A protein surface rich in lysine, arginine, asparagine and threonine poses a chemical problem: its polar groups are already well served by water, so a binder must replace every hydrogen bond it displaces. Here that surface belongs to an Spx/MgsR family RNA polymerase-binding regulatory protein from Sphingobacteriaceae, and the binder is an antibody Fv. All structures are models, and every outcome is predicted from them rather than measured.

Target sequence: MKAKIFGIPNCNSVKKARTWLKDNNIEEDFHDFKKMGIDREHLKKWTAEFGWESVLNRKGTTWRNLDQTVKDKVVDEDSAINLMLENTSAIKRPVVESKKGNTIGYDESIFETTYL

Starting Fv: VH: EVKLHQSGAELVNPGASVKISCKAPGYDDDDQRVEWVKQRPGHGLEWIGEIDLDDGKTNYNEKFKDKATFTADTSSNTAYMQLSSLTSDDSAVYYCAKIRDLYWGQGTTVTVSS VL: DIELTQSPSSMYASLGERVTITCKASQDVSNRLNWFQQKPGKSPKTLIYHADKLVDGVPSRFSGSGSGQDYSLIISSLEFEDMGIYYCLQDKKLPWTFGGGTKLELK

Numbering is sequential along each chain, and residues without a heavy-chain or light-chain label belong to the target. Initially, heavy-chain CDR-H1 lies along N12, S13 and G60 to T62, CDR-H2 faces K34, and CDR-H3 joins the light chain around R64 and N65. Each mutant is built on and compared with the baseline, the best design so far.

Heavy-chain R100G comes out behind in the prediction. In the baseline, this CDR-H3 arginine rests against N65 and makes backbone hydrogen bonds with R64 and N65. The mutant cannot be placed reliably, but glycine plausibly costs both side-chain packing and loop rigidity.

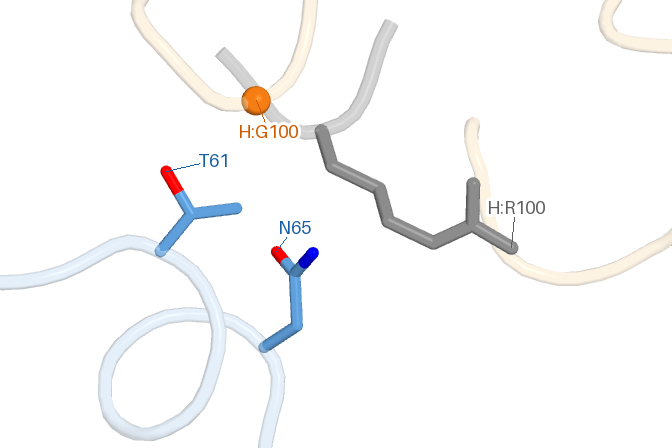
Heavy-chain R100G is shown near T61 and N65, with the old side chain gray, the new one orange and target residues blue. Dashes in these pictures mark polar contacts in a single prediction; some don't hold up in repeat predictions, and the text doesn't count them.

With light-chain R32P, predicted affinity is lower. The CDR-L1 arginine forms a salt bridge with D67 and hydrogen-bonds to the N65 backbone. Proline's side chain can do neither, a likely explanation, although the mutant's position is uncertain.

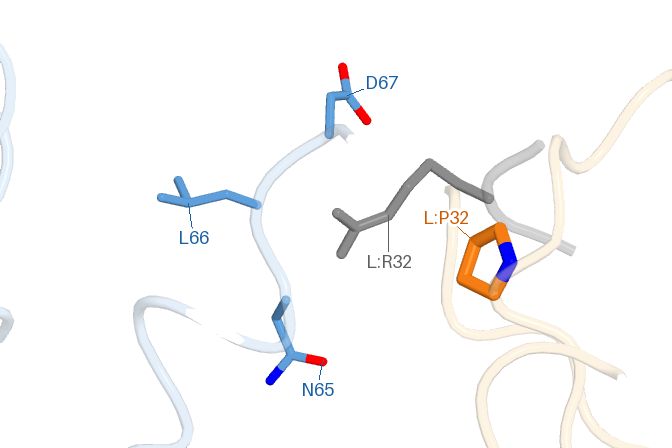
Light-chain R32P is shown with N65, L66 and D67.

Heavy-chain D52N/D101V reduces predicted binding. Heavy-chain D52 pairs with K34, while heavy-chain D101 pairs with R64 and packs against and hydrogen-bonds to T61. Both charges disappear, and valine also lacks a hydrogen-bonding side chain. No dependable complex emerges, and neither edit can be blamed individually.

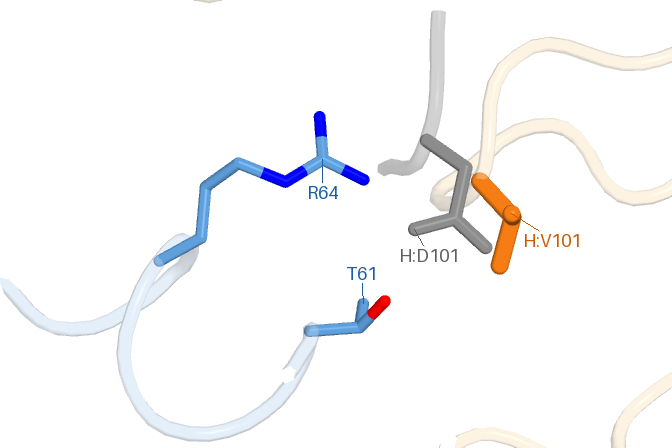
Heavy-chain D101V is shown with T61 and R64.

Heavy-chain D55Q is predicted to be harmful. The CDR-H2 aspartate only grazes K34, and the mutant's placement is unresolved, so contacts explain little. A negative charge near the lysine may help even without a salt bridge.

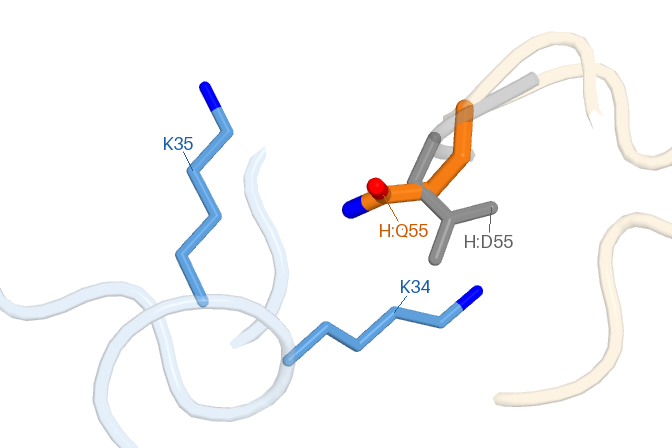
Heavy-chain D55Q is shown with K34 and K35.

For heavy-chain D29S/D30P, predicted affinity is much lower. Heavy-chain D29 hydrogen-bonds to T61 and makes a backbone hydrogen bond with R93. Heavy-chain D30 nestles against G60 to T62, bonding to the T61 and T62 backbone and the T62 side chain. Proline cannot reproduce that network, but with paired edits and no trustworthy model, the cause stays open.

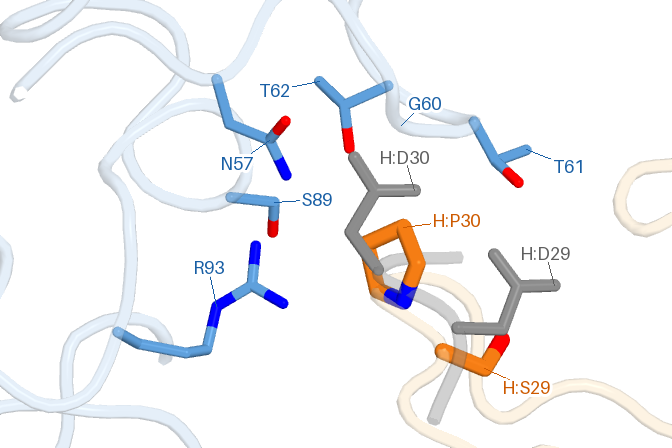
Heavy-chain D29S/D30P is shown with N57, G60, T61, T62, S89 and R93.

Light-chain Y49G comes out behind in the prediction. This framework tyrosine lies against R64, whose long chain and flat guanidinium group suit an aromatic neighbour. Removing the ring presumably removes that support, though the mutant has no well-defined binding mode.

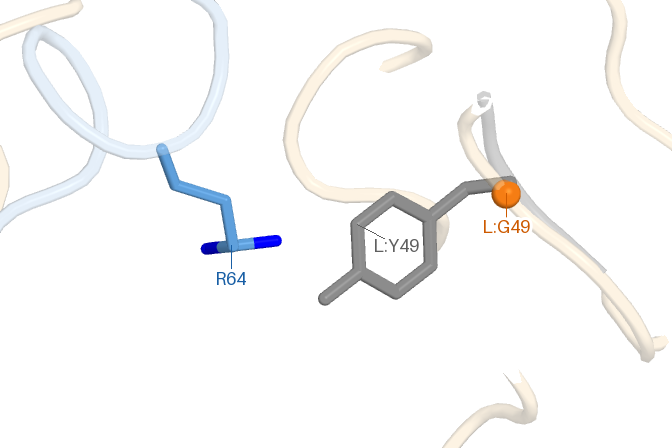
Light-chain Y49G is shown beside R64, with the mutant laid onto the earlier design's pose.

Predicted binding is reduced by light-chain K53T. The CDR-L2 lysine merely brushes Q68, and the mutant cannot be positioned with confidence. So marginal a contact does not explain the result.

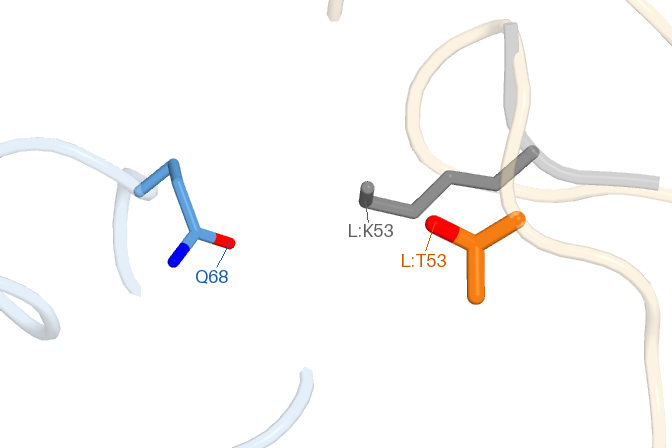
Light-chain K53T is shown with Q68.

With heavy-chain D28Y, predicted affinity is lower. The aspartate sits against N12 and hydrogen-bonds to S13. A bulky ring may fit poorly where a short polar group serves, but the mutant's geometry is too uncertain to confirm this.

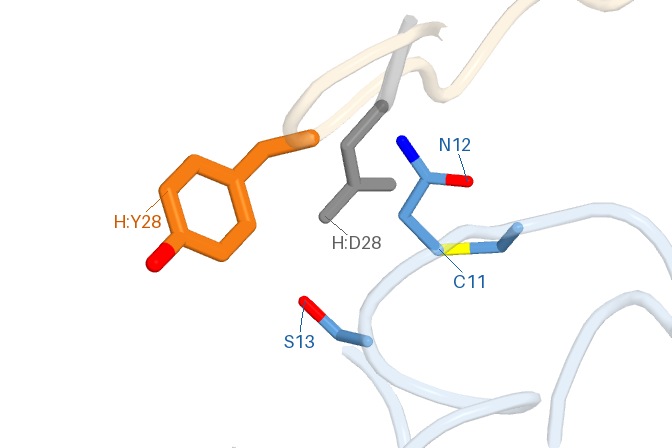
Heavy-chain D28Y is shown with C11, N12 and S13.

Heavy-chain L102F comes out far ahead in the prediction. Leucine hardly reaches R64, whereas phenylalanine packs against it, probably because a broad ring complements arginine and can attract its positive charge. Elsewhere, heavy-chain Y27 gains packing on C11 and heavy-chain D28 loses packing on N12. This mutant becomes the baseline.

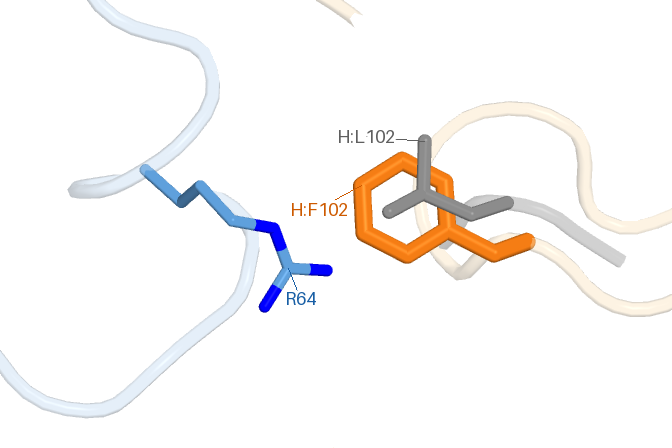
Heavy-chain L102F is shown with R64.

Heavy-chain D30Q/R33H is predicted to be harmful. Glutamine only skims T61, giving up the aspartate's network along G60 to T62, and histidine loses the arginine's faint contact with N65. Heavy-chain D28 gains contacts with N12 and S13, while heavy-chain Y27 loses its backbone hydrogen bond with N12. The lost aspartate network is the likelier cause, though it is not tested alone.

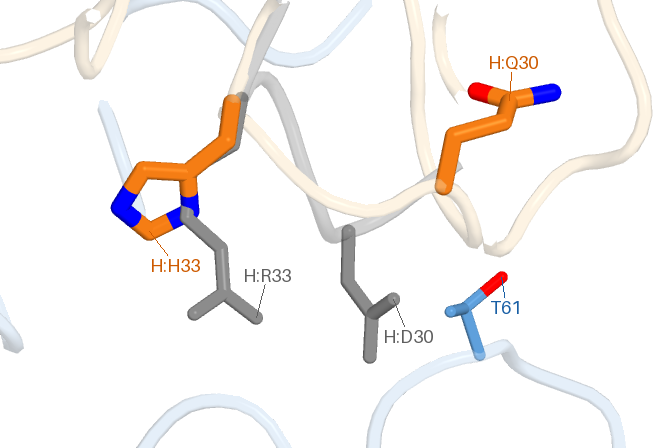
Heavy-chain D30Q/R33H is shown near T61, with the old binder laid onto the new pose.

Heavy-chain D29P leaves predicted binding essentially unchanged. The backbone hydrogen bond with R93 gives way to light contact with T61 and R93. Heavy-chain Y27 loses its contacts along N10 to N12, but heavy-chain D28 now packs and hydrogen-bonds at N12, perhaps compensating. The edit is not kept. Its tolerance suggests that heavy-chain D30P was the costlier half of the earlier pair, although both substitution and background differ.

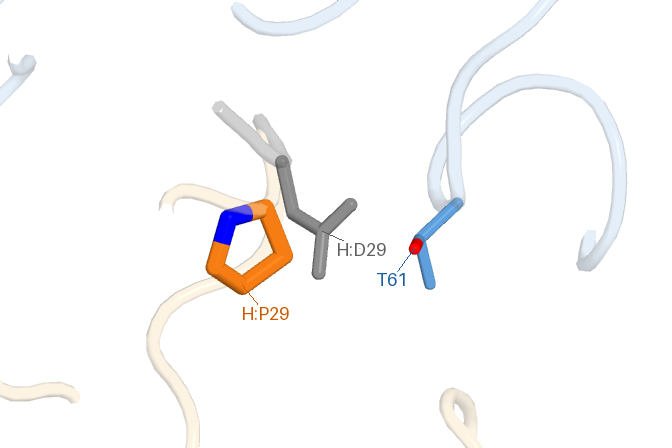
Heavy-chain D29P is shown with T61.

Heavy-chain G26F with light-chain D91W comes out far behind in the prediction. Neither glycine nor phenylalanine holds a steady target contact. Tryptophan packs on N65, which the aspartate scarcely met, and light-chain H50 takes over from light-chain R32 in bonding to the N65 backbone. Heavy-chain Y27 loses its bond with N12, and heavy-chain T74 its packing on N10. Added bulk may disturb existing contacts, but either edit could be responsible.

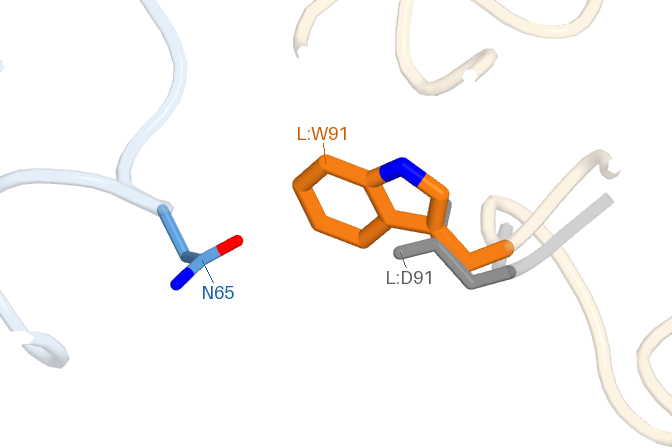
Light-chain D91W is shown with N65.

Predicted binding is improved by heavy-chain Y27V/Q32N. Tyrosine packs on N10 and C11 and makes a backbone hydrogen bond with N12, whereas valine only grazes N12. Asparagine comes just within reach of N10, where glutamine had no lasting target contact. These thinner contacts do not explain the gain, and credit cannot be divided. Both edits enter the baseline.

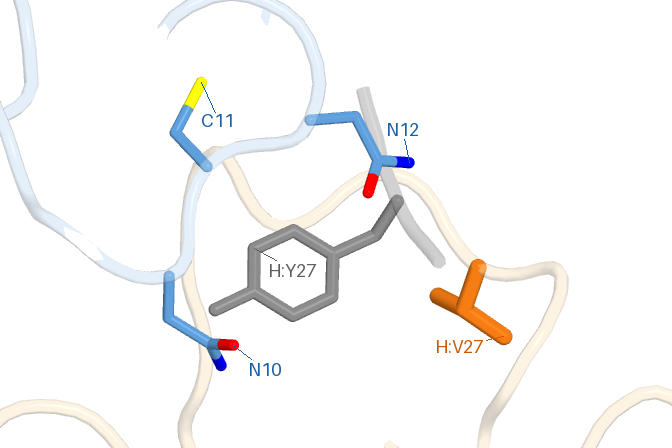
Heavy-chain Y27V is shown with N10, C11 and N12.

With heavy-chain D54S, predicted affinity is much lower. The aspartate packs against I8 and K34 and forms a salt bridge with K34, while serine makes only glancing contact with I8, N10 and K34. A new hydrogen bond from heavy-chain N32 to N10 does not compensate. The position appears to need aspartate's charge, its reach, or both.

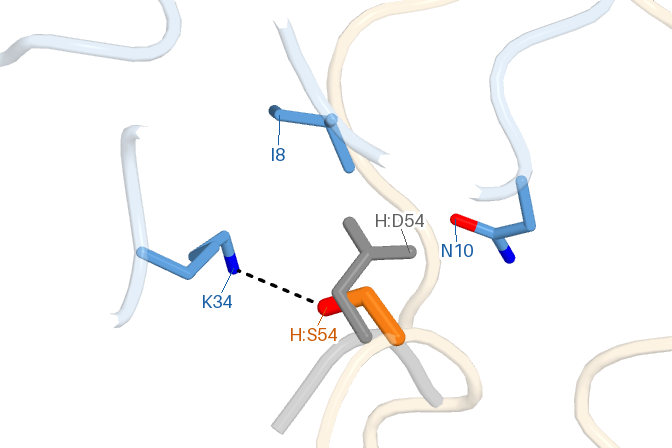
Heavy-chain D54S is shown with I8, N10 and K34.

Heavy-chain D101N is predicted to be helpful. Asparagine keeps the hydrogen bond to T61 but gives up packing there and the salt bridge with R64. Heavy-chain V27 gains backbone hydrogen bonding with N12, and heavy-chain D29 bonds to the T61 backbone. A neutral amide may be cheaper to strip of water in this acid-rich paratope. In this background the charge is dispensable, while the hydrogen bond, impossible for the earlier valine, may still matter. The edit is kept.

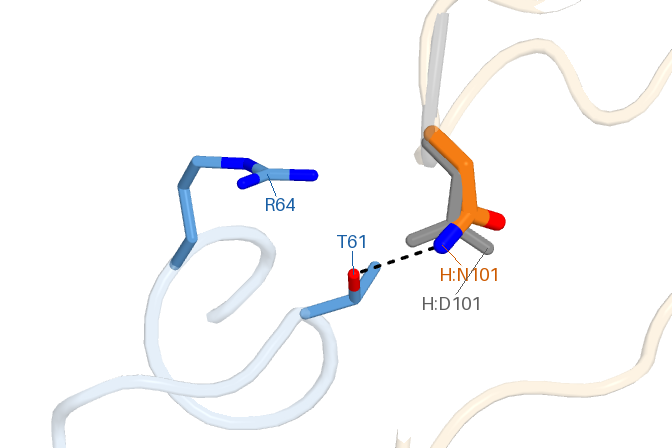
Heavy-chain D101N is shown with T61 and R64.

The best design overall carries heavy-chain Y27V/Q32N/D101N/L102F and the original light chain. It comes out far ahead of the start in the prediction, with a confidently modelled interface.

Final Fv: VH: EVKLHQSGAELVNPGASVKISCKAPGVDDDDNRVEWVKQRPGHGLEWIGEIDLDDGKTNYNEKFKDKATFTADTSSNTAYMQLSSLTSDDSAVYYCAKIRNFYWGQGTTVTVSS VL: DIELTQSPSSMYASLGERVTITCKASQDVSNRLNWFQQKPGKSPKTLIYHADKLVDGVPSRFSGSGSGQDYSLIISSLEFEDMGIYYCLQDKKLPWTFGGGTKLELK

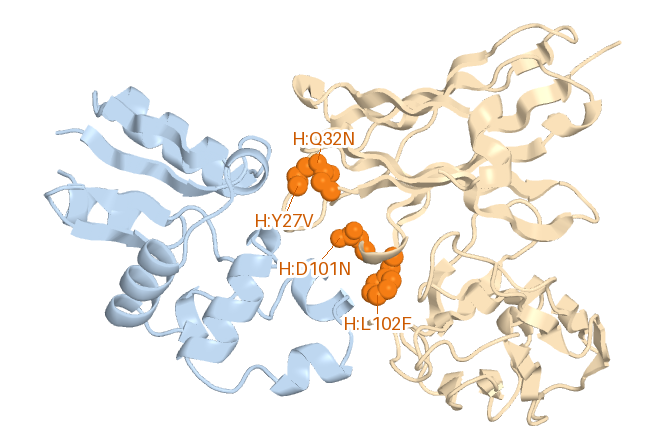
The whole final complex is shown with the target pale blue, the binder pale orange and side chains that differ from the start as orange spheres.

The predictions favor a binder that meets this target's positive residues in different ways. K34 wants nearby carboxylates, most clearly heavy-chain D54, supported by heavy-chain D55 and possibly heavy-chain D52. R64 wants aromatic packing from heavy-chain F102 and light-chain Y49. Around T61 and T62, short polar side chains are favored: apparently aspartate at heavy-chain 30, and asparagine over aspartate at heavy-chain 101. Heavy-chain R100 and light-chain R32 cover N65, with the latter also pairing with D67. Near N10 to N12, the compact heavy-chain V27 and N32 are favored as a pair, alongside heavy-chain D28.

The predictions disfavor removing the acids facing K34, cutting packing side chains back to glycine, replacing light-chain K53 with threonine, and putting proline at light-chain 32 or probably heavy-chain 30, although heavy-chain 29 tolerates it. Aromatic bulk is favored beside R64, but not at heavy-chain 28, or at heavy-chain 26 and light-chain 91 together.